Side-chain requirements of a minibinder against a Halomonas DUF7282 domain-containing protein

A site built largely from loops, with nonpolar and charged side chains close together, poses a double problem. A binder has to cover the nonpolar surface, yet any charge that it shields from water needs a new partner. The site considered here, on a DUF7282 domain-containing protein from Halomonas, was of this kind, and the binder was a helical minibinder of 74 residues.

Target sequence: MMLRYSLAAAALTFGLAGTAAAQSLEVSAQSAGDTATVDAVDVDEAAFVVVHESDAEGNIVAPASIGHAAVAAGVETAIRIPLEREVTAGERLFVMLHRDSGEPGVYEFGPGSVDVDPPMIREGKPVVRPVPVQ

Starting binder sequence: MKLTKKEAVKVAKKILKENPDISERAFNDAATRILFKNVINSGGGFDDFVEVMKEVYEEYKKVQKKVEKLKKKQ

The predicted pose of the binder on its target:
Amino acid sequence: MMLRYSLAAAALTFGLAGTAAAQSLEVSAQSAGDTATVDAVDVDEAAFVVVHESDAEGNIVAPASIGHAAVAAGVETAIRIPLEREVTAGERLFVMLHRDSGEPGVYEFGPGSVDVDPPMIREGKPVVRPVPVQ
Amino acid sequence: MKLTKKEAVKVAKKILKENPDISERAFNDAATRILFKNVINSGGGFDDFVEVMKEVYEEYKKVQKKVEKLKKKQ
Repeated sequence: MMLRYSLAAAALTFGLAGTAAAQSLEVSAQSAGDTATVDAVDVDEAAFVVVHESDAEGNIVAPASIGHAAVAAGVETAIRIPLEREVTAGERLFVMLHRDSGEPGVYEFGPGSVDVDPPMIREGKPVVRPVPVQ
Repeated sequence: MKLTKKEAVKVAKKILKENPDISERAFNDAATRILFKNVINSGGGFDDFVEVMKEVYEEYKKVQKKVEKLKKKQ
């Protein structure tokens, strides 16, 4: 793994906005089971990493979700997210960043409550990754 | 009573009228908070929310270009 510009750009203001201002979410294919894993997040404020299901048409199910984890501002890696049910091979999940805008560390977004901890938006789009369960 | 793109752009215009110097992050947060709730309450889904957010973000960019042009003339 080469860390050529990630470290230098953060120190040297290299046209990546001189800061790691872009938020990122790295997620791989998931193993079957009751836990999701997220490889890395890079956020500039406290946030949640949230696991949403897909419906029968393959579209994301929101505002309901099946698991979440709080993350601090900065880079976090190897994040484990307990799920409220087991997921099985062949399912498709969506991993999304949400803001932590209500009570710190308490995820409050869901059915009937969508104005707290809303999806993080970058350039007019939610920060979300579809991933298969293997 | 699905939220239309035209109605979503009105929300964007109201936000921008109240704070024309709003940062992109603050605009996205304000718009998301209002529009996700309005889309869900009007029977829409997440895909409908994504579609309207694209429209309001284009409105934000248009207004910010106008603001920058006015600053250059002064």

All structures and binding effects were model predictions, and experiments might show otherwise. In each round a script made one or more changes to the parent sequence, meaning the best binder so far, and the variant was compared with that parent.

Round 1. T32W replaced a threonine on the binder's second helix that rested against target I121. Predicted binding went down relative to the parent sequence. The variant could not be placed reliably on the target, so its contacts were unknown, but the indole ring was probably too large for the space that threonine had occupied.

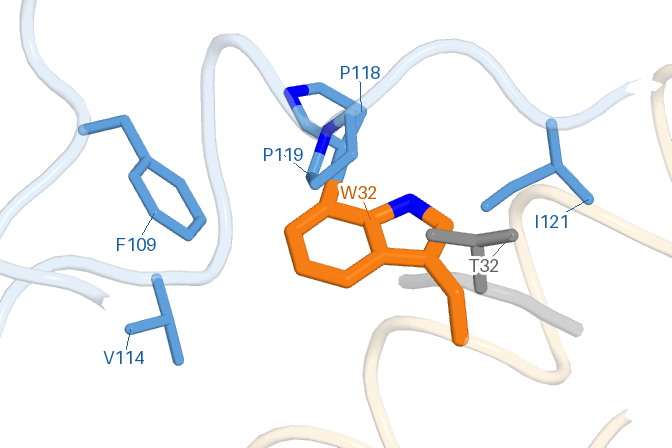
T32W near target F109, V114, P118, P119 and I121, with the old side chain in gray, the new one in orange and target residues in blue. Only one of the repeated predictions is pictured each time, with dashes for its possible hydrogen bonds; only those that persist from model to model count as bonds in the text.

Round 2. F46L altered a phenylalanine on the third helix that lay against target I60, A62, M96 and P126. This binder was expected to hold the target less avidly than the parent sequence. No dependable binding geometry emerged. Leucine preserved the nonpolar character, which suggested that this patch also called for the size or flat shape of the ring.

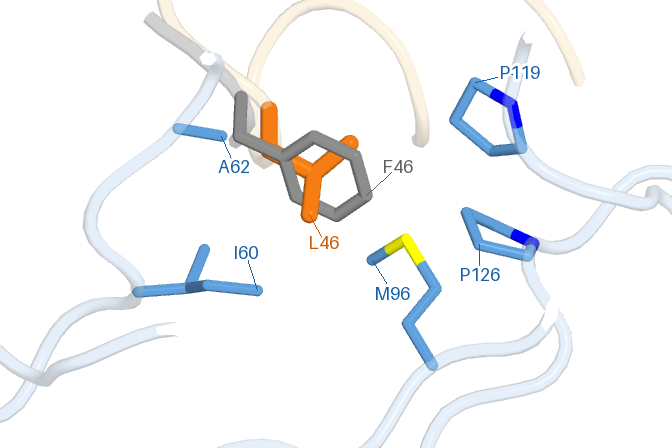
F46L among target I60, A62, M96, P119 and P126.

Round 3. D29F/F46N replaced both the second-helix aspartate that formed a salt bridge with target R99 and the ring that met target I60, A62, M96 and P126. The variant was predicted to be less able to bind than the parent sequence. Its position on the target was uncertain. Losing a charge pair and presenting an amide to a nonpolar patch were both plausible costs, but their shares could not be separated.

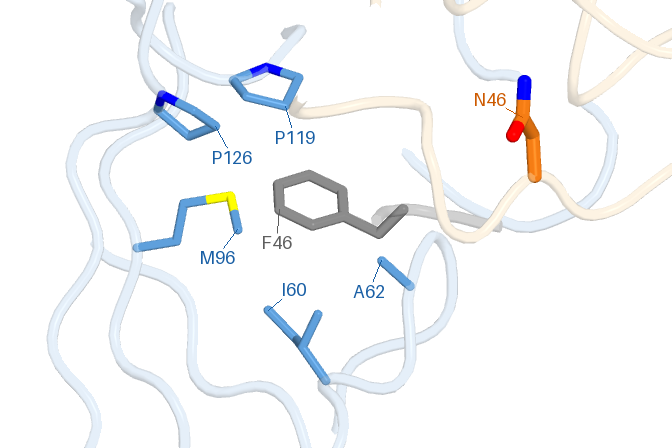
F46N with target I60, A62, M96, P119 and P126, the variant superimposed on the earlier design's pose.

Round 4. R25Y exchanged a second-helix arginine, paired with target D44, for tyrosine. Computed binding fell below that of the parent sequence, and no trustworthy complex was obtained. Tyrosine can donate a hydrogen bond but carries no positive charge, so it was probably a poor partner for the target's carboxylate.

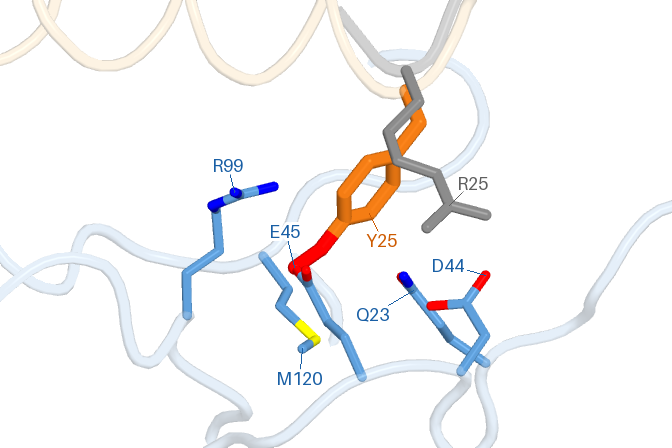
R25Y near target Q23, D44, E45, R99 and M120.

Round 5. T32L/M53G changed residues on the second and third helices that both touched target I121. The resulting binder was expected to bind less avidly than the parent sequence. Its placement was left unresolved. Glycine removed a nonpolar side chain and tends to destabilize helices, while leucine may have crowded position 32, and either could have been responsible.

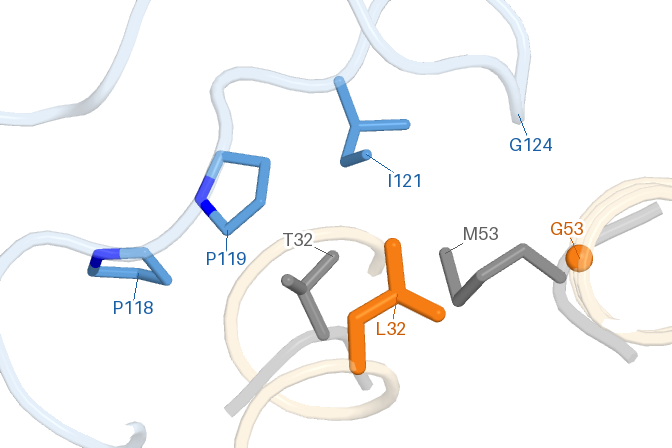
T32L/M53G with target P118, P119, I121 and G124, the variant overlaid on the earlier design's pose.

Round 6. F46V put valine in place of the ring that contacted target I60, A62, M96 and P126. The change was predicted to leave the binder less able to bind than the parent sequence. There was no reliable complex to inspect, but valine, shorter still than leucine and less suited to a helix, presumably could not span the patch.

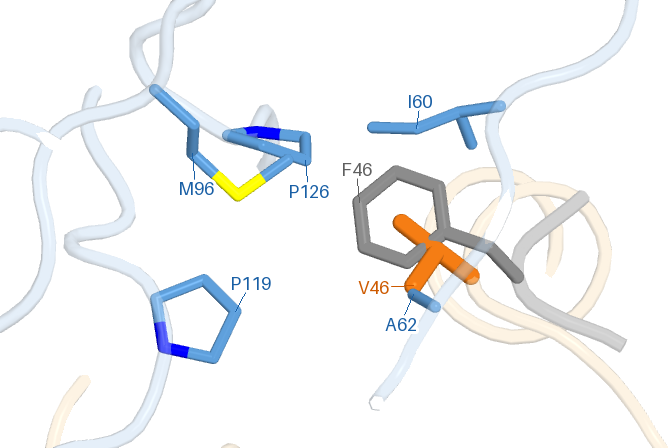
F46V beside target I60, A62, M96, P119 and P126.

Round 7. K54I replaced a third-helix lysine that only grazed target G124 and K125. Predicted binding went up, and the variant became the parent sequence. The isoleucine settled against target K125. It may have covered the hydrocarbon portion of that lysine, and the change also removed a positive charge from beside another.

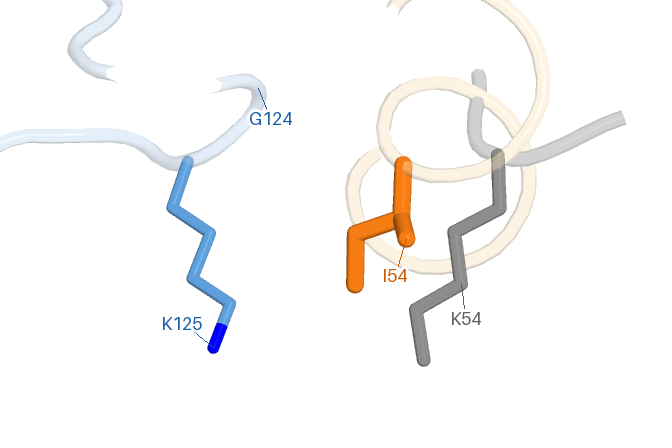
K54I next to target G124 and K125.

Round 8. F36L/D47N changed a second-helix phenylalanine lying against target A62, P63, F109 and V114, together with a third-helix aspartate in marginal contact with target N59 and I60. This binder was expected to bind far more avidly than the parent sequence, and both changes were carried forward. Binder L36 retained contact with target F109 and V114, N47 formed a hydrogen bond to target N59, and binder I40 came to rest on target V114. The smaller leucine may have let the helix seat more closely, and the neutral amide may have suited an acidic target better than aspartate. Neither change was tested alone, so the credit belonged to the pair.

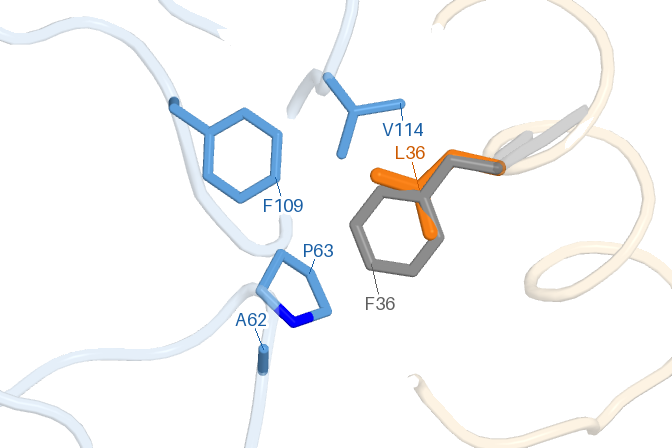
F36L with target A62, P63, F109 and V114.

Round 9. I54A shortened the isoleucine that leaned on target K125. The variant was predicted to be about as able to bind as the parent sequence, which was retained. Alanine made only a glancing contact with target G124. Since the lost packing cost so little, the gain in round 7 probably owed more to removing lysine than to adding isoleucine.

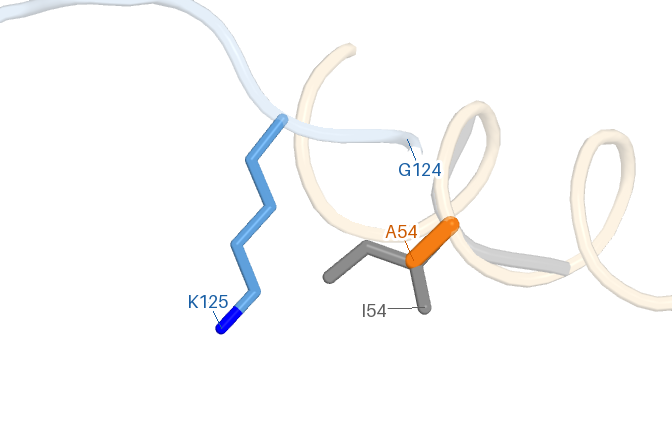
I54A next to target G124 and K125.

Round 10. R33K/I40A altered two second-helix residues, an arginine that brushed target D115 and an isoleucine that covered target P63 and V114. Modelled binding dropped relative to the parent sequence. Binder K33 lay against target D115, whereas A40 had no persistent contact with the target. The lost nonpolar packing offered a likely explanation, although a cost from replacing the arginine could not be excluded.

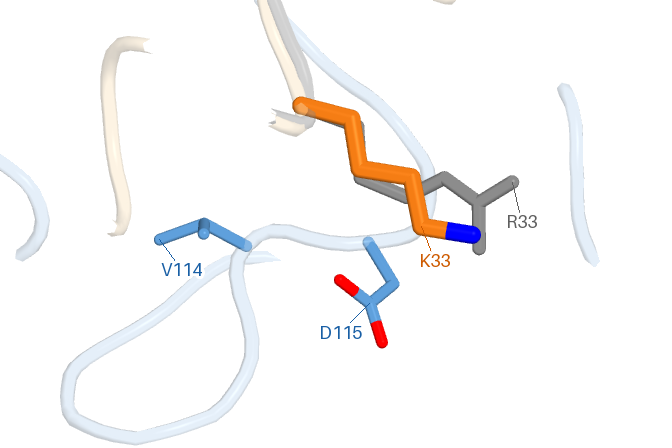
R33K beside target V114 and D115.

Round 11. R25Y was applied to the current parent sequence, in which the arginine formed salt bridges with target D44 and E45 and lay against the similarly charged target R99. The binder was expected to bind less avidly than its parent. Tyrosine scarcely reached R99, while binder L36 gained contact with target P119 and binder I40 lost contact with target V114. Together with round 4, this suggested that pairing with the acidic loop outweighed any repulsion between the arginines.

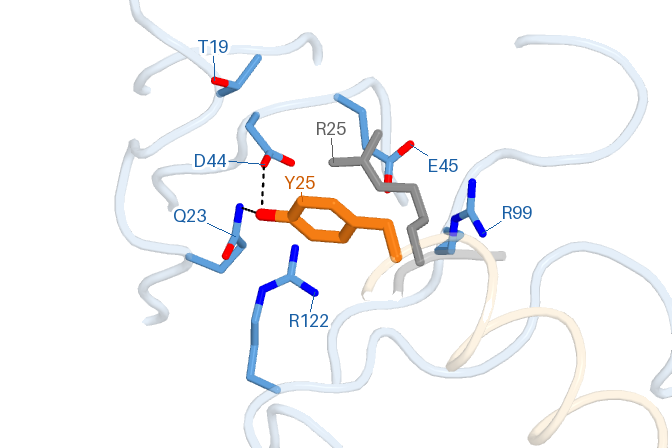
R25Y with nearby target residues, including D44, E45 and R99.

Round 12. F49Y added a hydroxyl to a third-helix ring that rested on target I121. The change was predicted to leave the binder roughly as able to bind as before, and it was not kept. The tyrosine touched target I121 and P126 only lightly, while binder T32 gained contact with target P118. These small shifts may have offset one another.

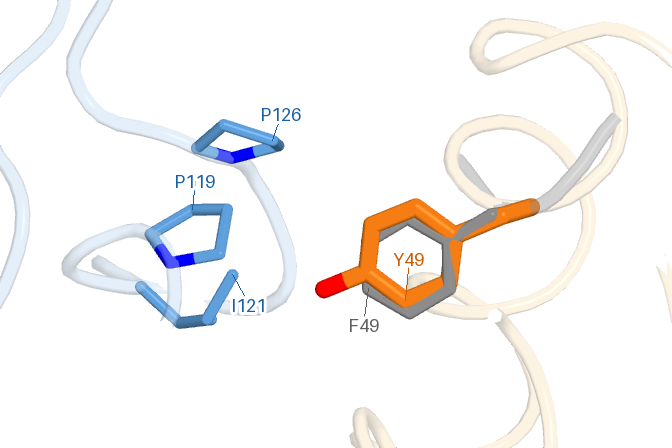
F49Y near target P119, I121 and P126.

Round 13. K37S removed a second-helix lysine that formed a salt bridge with target D115. Predicted binding declined against the parent sequence. Serine merely skimmed target V114, binder I40 lost its contact with that valine, and binder R25 no longer sat close to the charge of target R99. Short and neutral, serine could not replace the ion pair, which may also have held the helix against this loop.

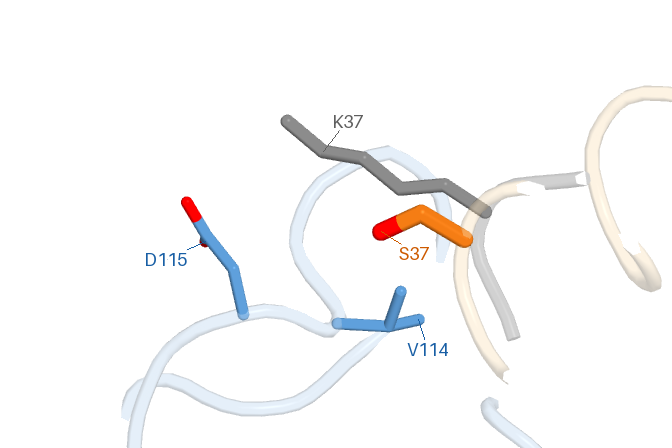
K37S beside target V114 and D115.

Round 14. F46Q replaced the phenylalanine, by then in contact with target I60, A62, M96, P119 and P126, with glutamine. This binder was expected to bind far less avidly than the parent sequence. No credible arrangement of the two proteins was found. A flexible, polar amide would probably have given up water on this nonpolar surface with little in return.

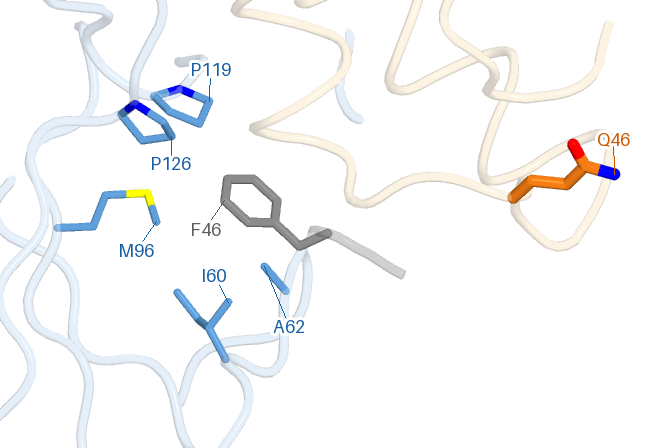
F46Q with target I60, A62, M96, P119 and P126, the variant superimposed on the earlier design's pose.

Round 15. F46V removed the same ring from the same patch, this time in a binder carrying F36L/D47N/K54I. The variant was predicted to be far less able to bind than the parent sequence, and it could not be positioned with any certainty. The gains made elsewhere apparently could not compensate for a small aliphatic side chain here.

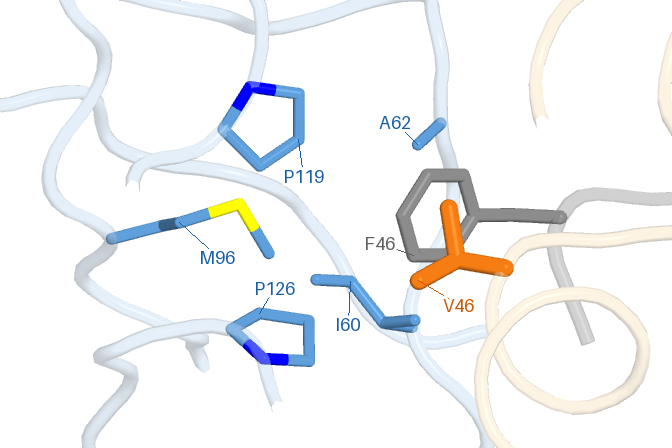
F46V among target I60, A62, M96, P119 and P126.

Round 16. I40L exchanged the isoleucine on target P63 and V114 for its isomer. Computed binding stayed about level, and the parent sequence was retained. Leucine kept the contact with P63 but not with V114, which suggested that nonpolar bulk mattered more at this position than the exact branching.

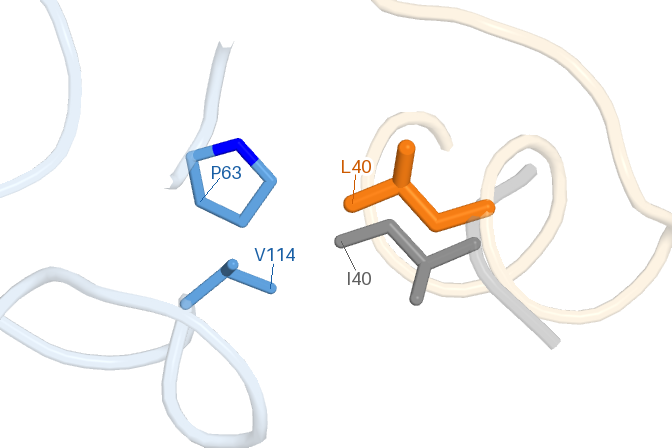
I40L next to target P63 and V114.

Round 17. V52L enlarged a third-helix valine that had no lasting contact with the target. The binder was expected to bind more avidly than the parent sequence and took its place. Leucine likewise made no consistent contact, although binder K37 now also lay against target V114. The contacts at position 52 did not explain the gain; better packing within the binder or leucine's greater helix propensity may have acted indirectly.

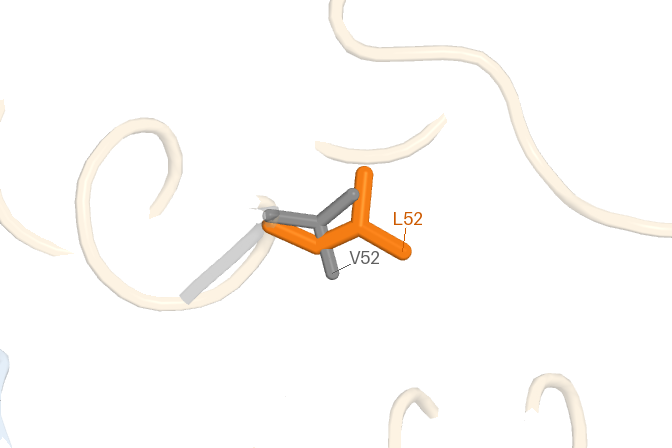
V52L on the binder, with no target residue near enough to be drawn.

Round 18. N28M/Y57K changed a second-helix asparagine resting on target I121 and a third-helix tyrosine lying over target E123 and G124. The variant was predicted to be far less able to bind than the parent sequence. The binder adopted a different pose, in which M28 met target V114 and K57 had no stable partner. One or both original residues probably helped to set the orientation, but their roles were not separated.

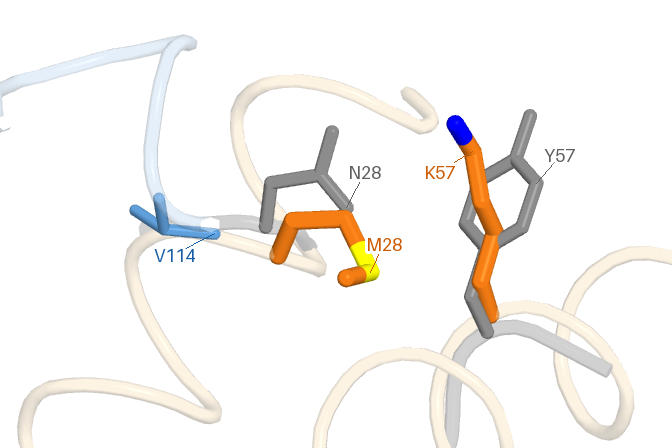
N28M/Y57K with target V114, the old binder overlaid on the new pose.

The best design overall came from round 17 and carried F36L/D47N/V52L/K54I. It was predicted to bind far better than the starting design, and its interface was modelled with confidence.

Final binder sequence: MKLTKKEAVKVAKKILKENPDISERAFNDAATRILLKNVINSGGGFNDFVELMIEVYEEYKKVQKKVEKLKKKQ

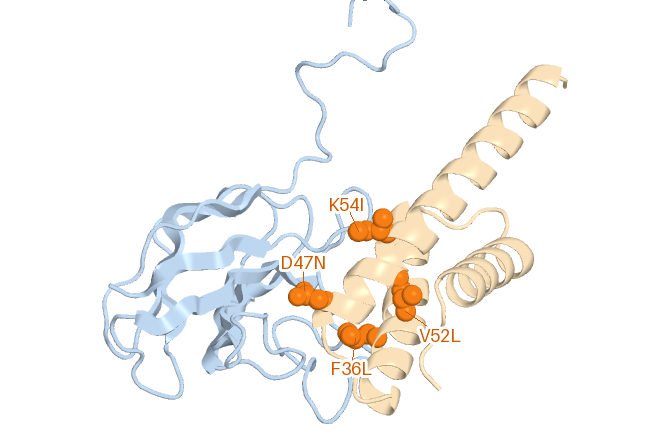
The whole final complex, with the target in pale blue, the binder in pale orange and the side chains that differ from the start as orange spheres.

Taken together, the predictions favored a binder that covered the target's nonpolar patches and met the neighboring charges with opposite ones. The clearest preference was for phenylalanine at binder position 46, against target I60, A62, M96, P119 and P126. A second nonpolar contact joined binder L36 and I40 to target P63, F109 and V114. Either isoleucine or leucine served at position 40, while leucine at 36 was supported only in combination with asparagine at 47, whose hydrogen bond was not among the final contacts.

Around these patches, the predictions favored long, positive side chains at binder positions 25 and 37, the first facing target D44 and E45 and the second facing target D115. The final model also paired binder D29 with target R99 and binder R33 with the backbone of target D115, and it placed binder N28 on target I121 and binder Y57 on target E123 and G124, although none of these four binder residues was changed alone. An uncharged residue was preferred to lysine at position 54, leucine was preferred to valine at 52, and position 49 accepted either phenylalanine or tyrosine. The changes to avoid, by these predictions, were smaller aliphatic or polar residues at 46, a side chain as bulky as tryptophan at 32, and loss of the positive charge at 25 or 37.